# Editing a minibinder against a Nudix hydrolase domain-containing protein

The starting design was a 65-residue minibinder that laid two helices and an N-terminal loop against its target, a Nudix hydrolase domain-containing protein. All structures and binding outcomes described here were predicted by computation, and none was measured.

Target sequence: MTDVFSAGVLLYRRGEAGIEVLLGHMGGPLWAKKDASAWSIPKGEYRPDEEAARAAAAREFTEELGLPAPGGDWVELGDVRYGSGGRRKTLTVWAAEGDLNPDEIVPGTFDMEWPPRSGKIAAFPEIDRAAWFDPLTAQDKLGKGQRPFLTRLTEHLG

Starting design: GPDNPLGIDAAAFSTEEMIEVLAQVWRRARKQLDAEEARELVEELKAPYREKFPEAAEYIRENLQ

Computed backbone of the complex, before any changes:
């Protein structure tokens, strides 16, 4: 197994000033002080031989945000591949139109030893906050490997 | 804070202990990021400790991919 597969949902809405996309800020102490390139499309890993990518995208949306994935027809934005060396990650993303209140998220958590060498295991949210951004601002917020999905979304809607 | 992003009492650490800390940080970053992104994050996180631990910073740069 040389590849890791992830799937996610780029939720968008039409506001008074144009299109906005929902991103989540990556949680945990390594990301706590970062803003630029520290936000992500809600996504997660799945096994392609056990689960369809679209189903995984919906499941991971709910696991990461604690809110139902949007209904309606989704548009496949395709995938990106990133990483190097012996393992490659493929992320497949759907665009979905919908709305949510970022203040209502109930994120899933993960555990890690923190501080390092402390012997203390602490729990952290996978996504520590969510927000709506216009696409230009979202380019700066989103991790570099995921930025093509913003371009693909705007081309689809254009 | 910005002077101690890892939350450690670095004054009490040997160079080898700092290497172990940075290796742990690297392994965690690699769970979320590819090698290039993880390297960038680790370079930012290790920067406040580089003056006291230049050999640890160099070891990590040279030995973790």
């Amino acid at each position: 197994m040389t590849d890791v597969f992830s799937a996610g949902v780029l939720l968008y809405r039409r506001g008074e000033a144009g299109i906005e996309v929902l991103l989540g800020h990556m949680g945990g102490p390594l990301w706590a002080k970062k803003d630029a390139s520290a936000w992500s499309i809600p996504k997660g890993e799945y096994r392609p031989d056990e689960e369809a990518a679209r189903a995984a995208a919906a499941r991971e949306f709910t696991e990461e945000l604690g809110l139902p994935a949007p209904g309606g027809d989704w548009v496949e934005l395709g995938d990106v591949r990133y990483g190097s060396g012996g393992r490659r990650k493929t992320l497949t993303v759907w665009a979905a139109e919908g709305d949510l209140n970022p203040d209502e998220i109930v994120p899933g958590t993960f555990d890690m030893e923190w501080p390092p060498r402390s012997g203390k295991i602490a729990a952290f949210p996978e996504i520590d906050r969510a927000a709506w951004f216009d696409p230009l601002t979202a380019q700066d917020k989103l991790g570099k490997g995921q930025r093509p999905f913003l371009t693909r979304l705007t081309e689809h809607l254009g | 804070g910005p002077d101690n992003p890892l939350g450690i009492d670095a004054a009490a650490f040997s160079t080898e202990e700092m290497i172990e800390v940075l290796a742990q940080v690297w392994r965690r970053a690699r769970k979320q990021l590819d090698a290039e992104e993880a390297r960038e994050l680790v370079e930012e996180l290790k920067a406040p400790y580089r003056e006291k631990f230049p050999e640890a910073a160099e070891y990590i740069r040279e030995n973790l991919q």

The binder's loop and early first helix covered target loop residues W114, P116 and R117. Further along, binder V25, R28, Q32, L33, L41 and L45 gathered around target L30 and W31, while the second helix formed salt bridges with target K34 and K144.

Each design was made from, and compared with, the best one so far, called the template. Edits always refer to binder positions.

## 1. L6→K/F13→L/Q32→I

Binder L6 lay against target W114, F13 against target R117, and Q32 both packed on and hydrogen-bonded to target W31. The predicted outcome for engagement of the target was a loss. The design could not be placed reliably, so its contacts were unknown. Disturbing three contact sites at once may have been too much, but no single edit could be blamed.

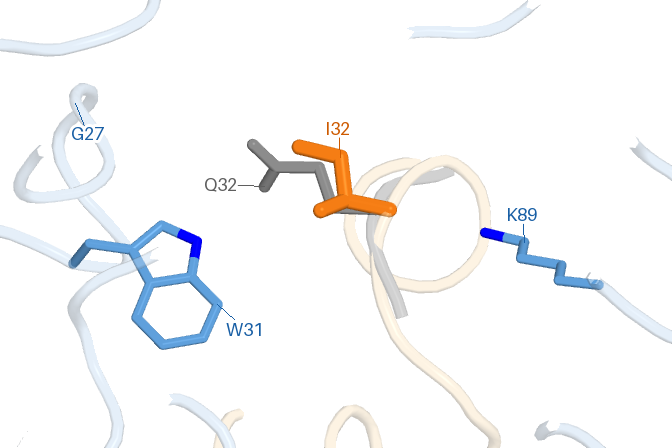
Q32→I near target G27, W31 and K89, with the variant laid onto the earlier pose; close-ups show the old side chain gray, the new one orange and target residues blue. Throughout, dashed lines are the polar contacts of just the one model drawn; some don't hold up in repeat predictions, and the text doesn't count them.

## 2. Q32→Y

This edit alone replaced the glutamine bonded to target W31. Relative to the template, it did essentially nothing to predicted binding. The tyrosine packed on target M26 and W31 and hydrogen-bonded to target E126, apparently trading one polar contact for another of similar value.

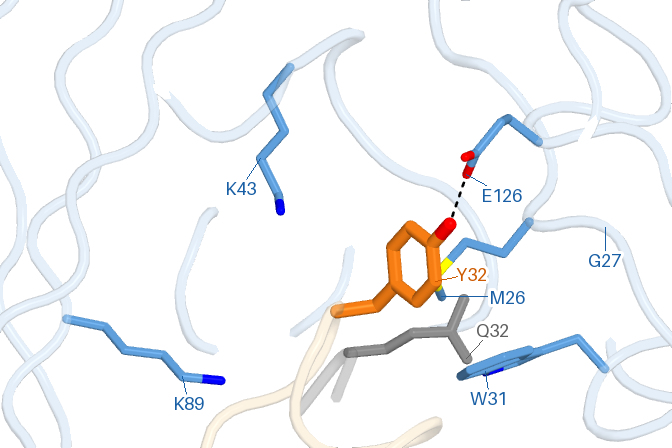
Q32→Y with target M26, W31, K43 and E126.

## 3. V25→L

V25, in the first helix, rested on target L30. Benchmarked against the template, the variant ranked higher for predicted binding and replaced it. The leucine only grazed target L30 and W114, while binder L6 gained packing on target P116. The longer nonpolar side chain may have helped seat the binder against this hydrophobic patch.

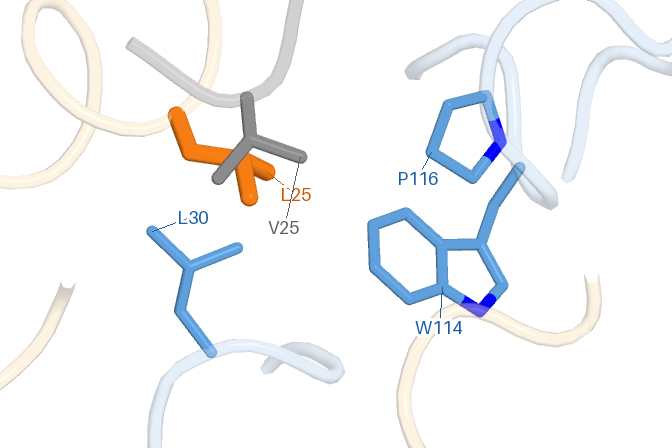
V25→L with target L30, W114 and P116.

## 4. G1→K

The N-terminal glycine made only glancing contact with target K33. The variant brought neither gain nor loss in modelled binding. The lysine found no lasting partner, and a hydrogen bond from binder R30 to target S84 disappeared without evident cost.

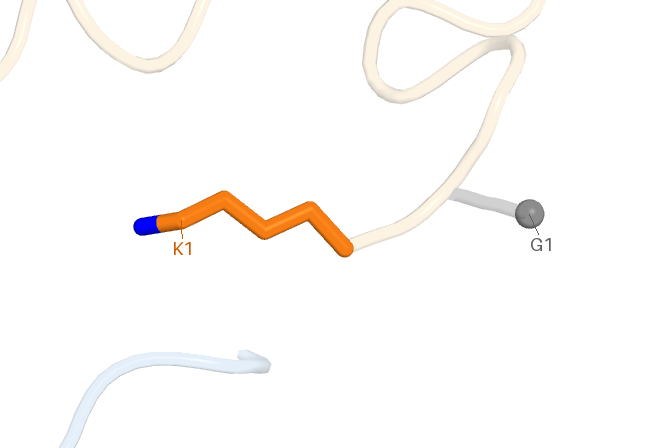
G1→K, with the old binder laid onto the new pose and no target residue close enough to draw.

## 5. E20→Y/R30→N/A35→Q

Binder E20 formed a salt bridge with target R117, R30 hydrogen-bonded to target S84 and the K89 backbone, and A35 brushed target S84. The outcome for predicted engagement was a loss, and no dependable binding pose emerged. Removing two charged side chains with polar partners plausibly contributed, although the edits were not separated.

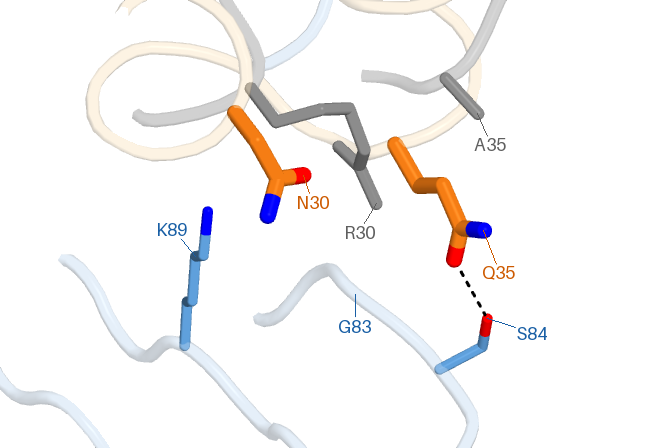
R30→N and A35→Q with target G83, S84 and K89.

## 6. W26→F/Q32→D

Binder W26 had no stable target contact. In this template, Q32 packed on target M26 and W31 and hydrogen-bonded to target K43. The pair improved predicted binding, and both edits were carried forward. Binder D32 stayed against target M26 and formed a salt bridge with K43, while F26 remained off the interface. A carboxylate suits a neighboring lysine, but an indirect benefit from F26 could not be excluded.

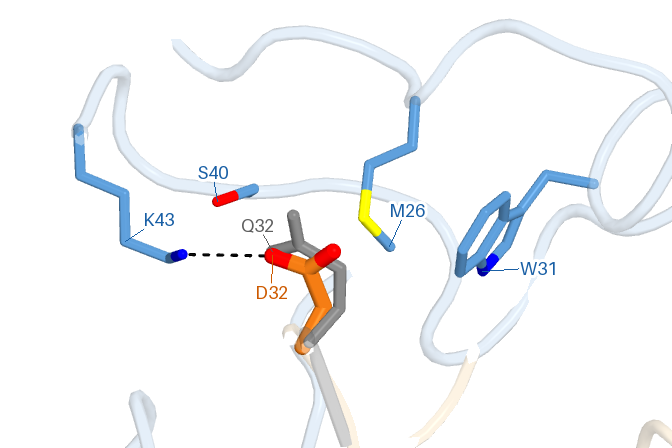
Q32→D with target M26, W31, S40 and K43.

## 7. F13→Y

F13, in the binder's loop, lay against target R117. Against the template, the variant ranked far lower for predicted binding. The tyrosine packed on target P116 and hydrogen-bonded to its backbone, while binder L6 and I8 both lost their packing on that proline. In this template, the new bond seemed to come at the expense of the loop's nonpolar contacts.

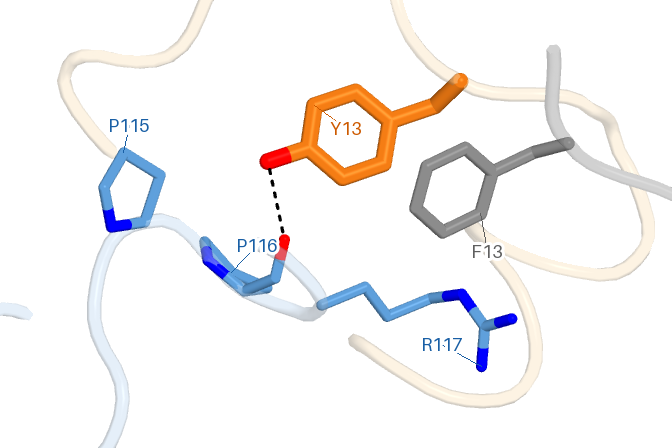
F13→Y with target P115, P116 and R117.

## 8. A11→N/E16→A

Neither A11 in the loop nor E16 in the first helix held a target contact. Computed binding showed no gain and no loss. Both replacements also stayed clear of the target, consistent with tolerant positions.

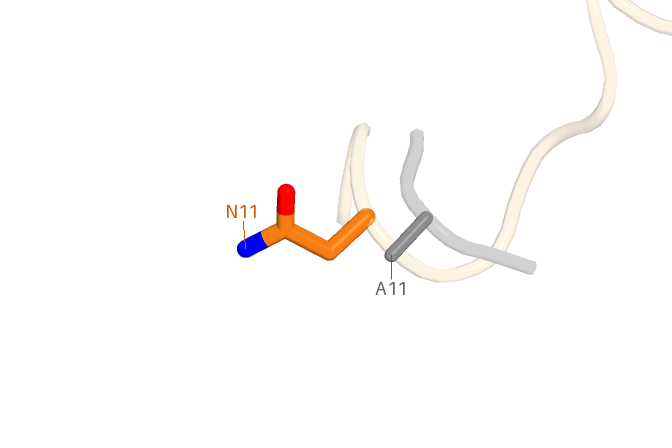
A11→N, with no target residue close enough to draw.

## 9. E51→D

E51, in the second helix, had no regular partner on the target. The predicted outcome was no change in engagement. Aspartate kept the charge and likewise stayed out of the interface.

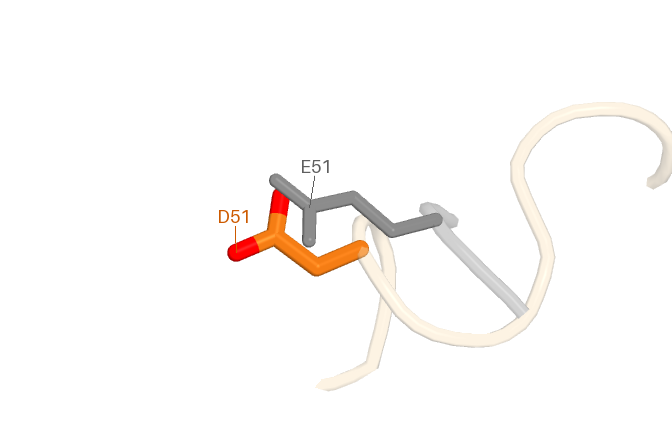
E51→D, with no target residue in drawing range.

## 10. E44→Q

E44 had begun in a salt bridge with target K34 but only skimmed it in this template. Removing the charge did essentially nothing to modelled binding. Glutamine made the same marginal contact, suggesting that the pairing contributed little.

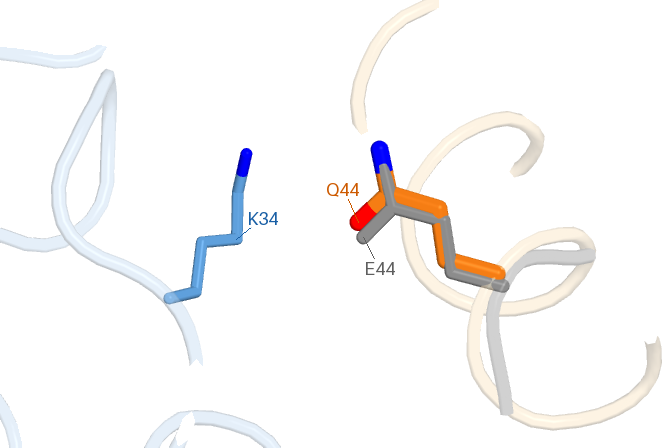
E44→Q with target K34.

## 11. P5→W

P5, in the N-terminal loop, lightly touched target W114. Benchmarked against the template, the variant ranked far lower for predicted binding. Tryptophan made no sustained target contact, and the contacts did not explain so large a drop. Proline restricts its backbone and may have helped shape the loop.

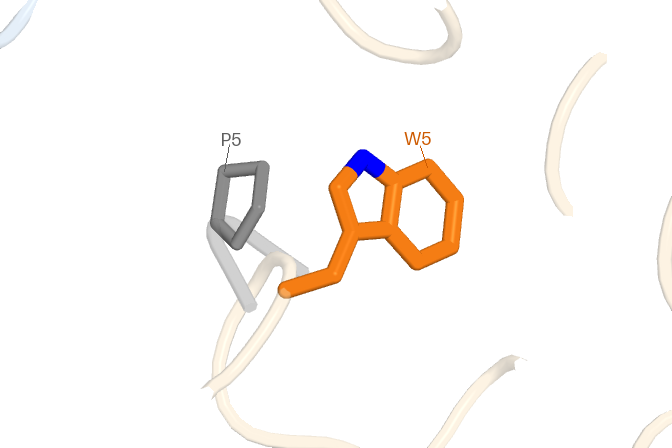
P5→W, with no target residue close enough to draw.

## 12. E44→R

This edit reversed the charge of the glutamate at the edge of target K34. The variant was neither better nor worse in predicted binding, even though arginine placed a like charge near the lysine. With acidic, neutral and basic residues performing alike, position 44 appeared peripheral.

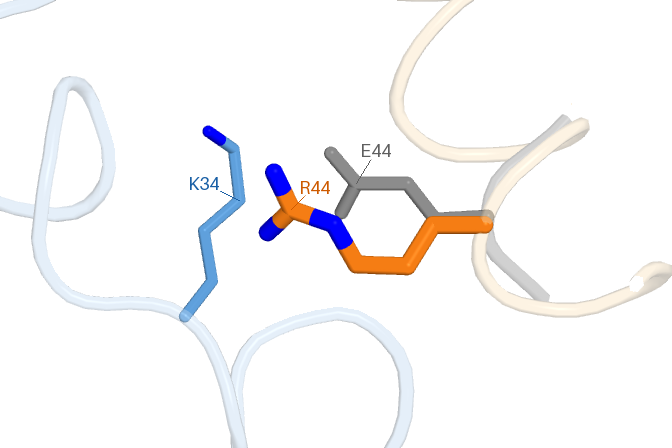
E44→R with target K34.

## 13. F13→Y/A56→G

F13 packed on target R117, whereas A56, in the third helix, lay off the interface. The outcome for predicted engagement was a large loss. Tyrosine again packed on target P116 and bonded to its backbone. Binder I8 gained contact with target W114, but L6 lost target P116 and V21 lost target R117. Glycine made no contact, and the result resembled that of F13→Y alone.

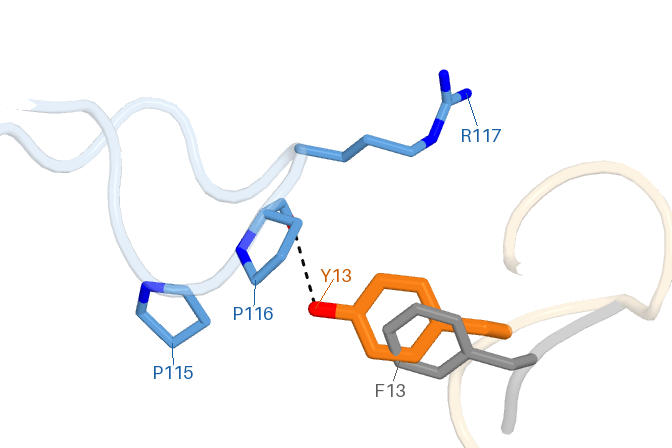
F13→Y with target P115, P116 and R117, the old binder laid onto the new pose.

## 14. F13→Y/I19→M/A56→G

The same pair was joined by an edit at I19, a first-helix residue without stable target contact. The combination reduced predicted binding relative to the template. Tyrosine kept its backbone bond and packed on both target P116 and R117, while binder L6, I8 and V21 shifted as in design 13. The milder loss hinted that M19 helped here, although it did not engage the target.

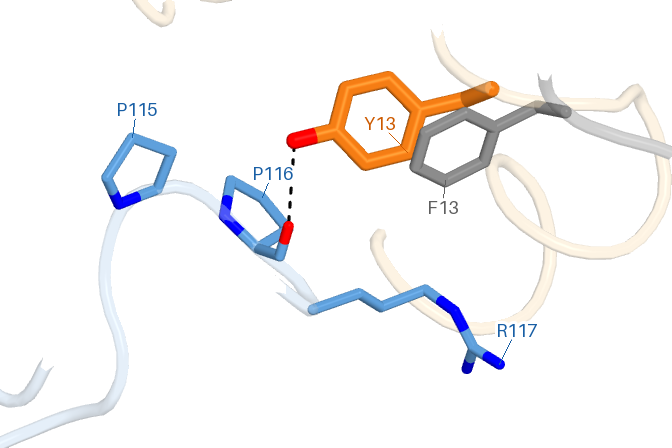
F13→Y with target P115, P116 and R117.

## 15. I19→M/K46→F/K52→R

I19 in the first helix and K46 and K52 in the second all lacked persistent target contacts. The variant ranked higher than the template for predicted binding, and all three edits were adopted. None of the new side chains engaged the target, so the contacts did not account for the gain. Better packing or helix stability within the binder was possible, with no edit individually credited.

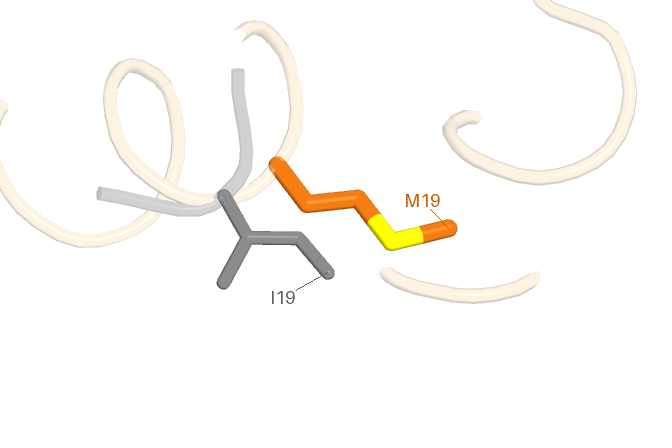
I19→M, with no target residue close enough to draw.

## 16. L25→Y/L33→N

Binder L25 now packed on target L30 and W114, and L33 on target W31. The variant was dropped, with far worse predicted binding. Both replacements kept those partners, and tyrosine also reached target P116. However, binder D32 lost target W31, E36 lost its salt bridge to target K144, and E37 lost target G143. Extra bulk at 25, polarity at 33, or both may have unseated the neighboring contacts.

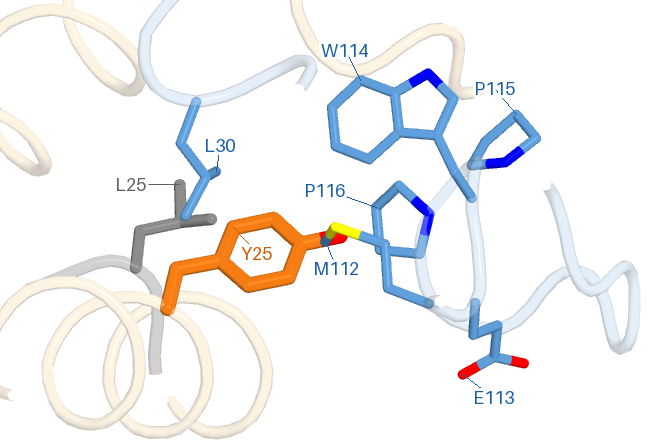
L25→Y with target L30, M112, W114 and P116.

## 17. F13→Y/A56→G

The pair from design 13 was applied to the updated template, where F13 still lay on target R117 and A56 had no target partner. The predicted outcome for engagement was no change. Tyrosine bonded to the target P116 backbone and packed on R117. Binder I8 lost target P116, but L6 held on, unlike in the earlier Y13 designs. The cost of tyrosine therefore seemed to depend on whether the rest of the binder preserved that packing.

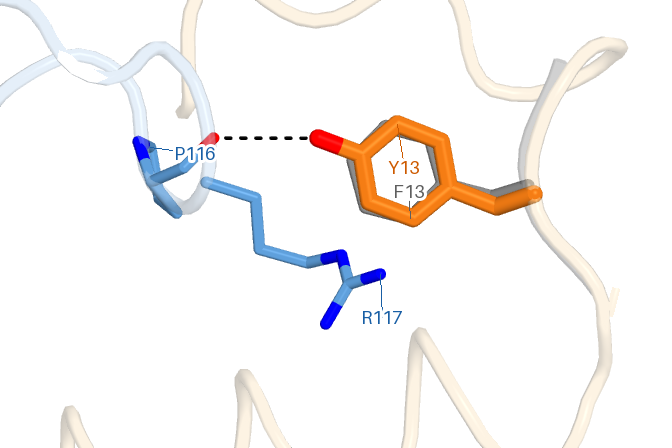
F13→Y with target P116 and R117.

## 18. E16→A

E16, which had no target partner, was edited alone. This did essentially nothing to computed binding. Alanine also made no contact, in agreement with design 8.

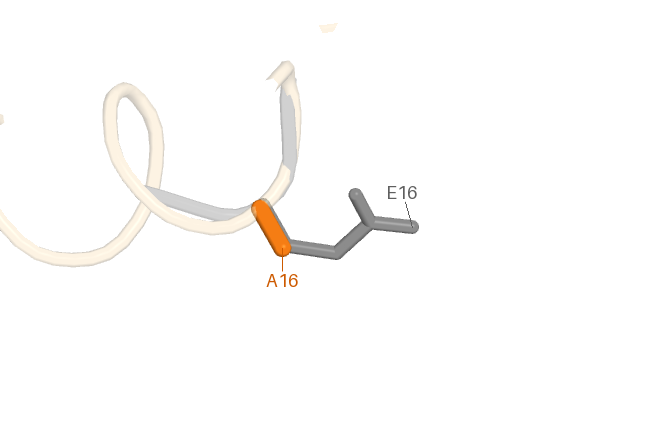
E16→A, with no target residue in drawing range.

## 19. F13→G/E17→D/E37→S

Binder F13 and E17 packed on target R117, with E17 also forming a salt bridge. Binder E37 packed on target G143 and K144 and hydrogen-bonded to target S37 and the K144 backbone. Against the template, the variant ranked far lower for predicted binding.

Aspartate preserved the R117 contacts, but glycine held none and serine only brushed target K144. Binder L6 and I8 lost target P116 and L25 lost target L30, despite a new hydrogen bond from binder Q24 to target E113. Shortening side chains in two separate patches probably loosened the fit, though their shares were unresolved.

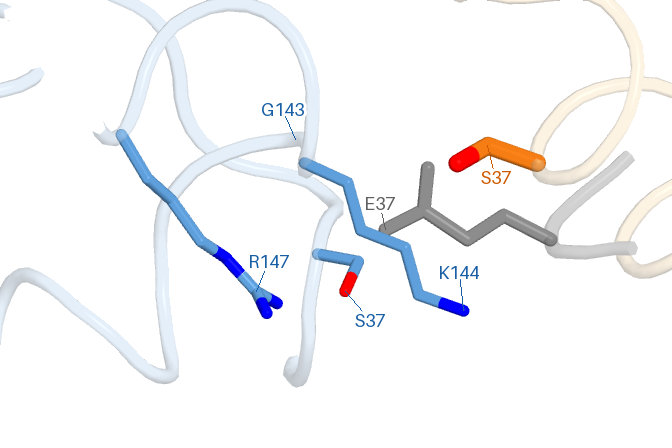
E37→S with target S37, G143, K144 and R147.

## The best design and what the target favors

Design 15 was the best overall, carrying I19→M/V25→L/W26→F/Q32→D/K46→F/K52→R. Its predicted binding was far better than that of the starting design, and its interface was modelled with confidence.

Final design: GPDNPLGIDAAAFSTEEMMEVLAQLFRRARKDLDAEEARELVEELFAPYRERFPEAAEYIRENLQ

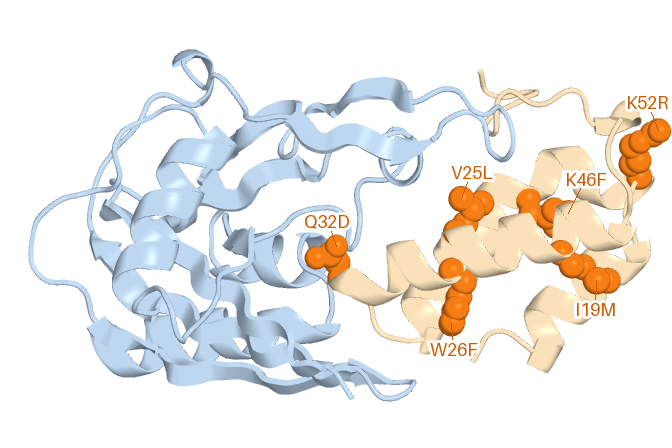
The final complex, with the target pale blue, the binder pale orange and side chains that differ from the start as orange spheres.

The predictions favored nonpolar cover for two target patches. Binder L6, I8, F13 and V21 covered the W114–R117 loop, while L25, L33, L41, L45 and the long side chain of R28 surrounded target L30 and W31. Leucine at 25 was the only edit to improve predicted binding on its own.

Around these patches, the favored design placed acids against target bases: binder E17 and E20 at R117, D32 at K43, and E36 at K144. Binder E37 also held target S37, G143 and K144. These residues were supported by the modelled contacts and combined edits rather than by individual tests.

The predictions argued against tryptophan in place of binder P5, tyrosine at 25 together with asparagine at 33, and trimming several contact residues at once. Tyrosine at 13 was neutral at best. Binder positions 1, 11, 16, 44 and 51 tolerated the edits tried, but others away from the target still influenced predicted binding. An added contact was not enough in itself, and the favored designs kept the existing packing on target P116 and L30 intact.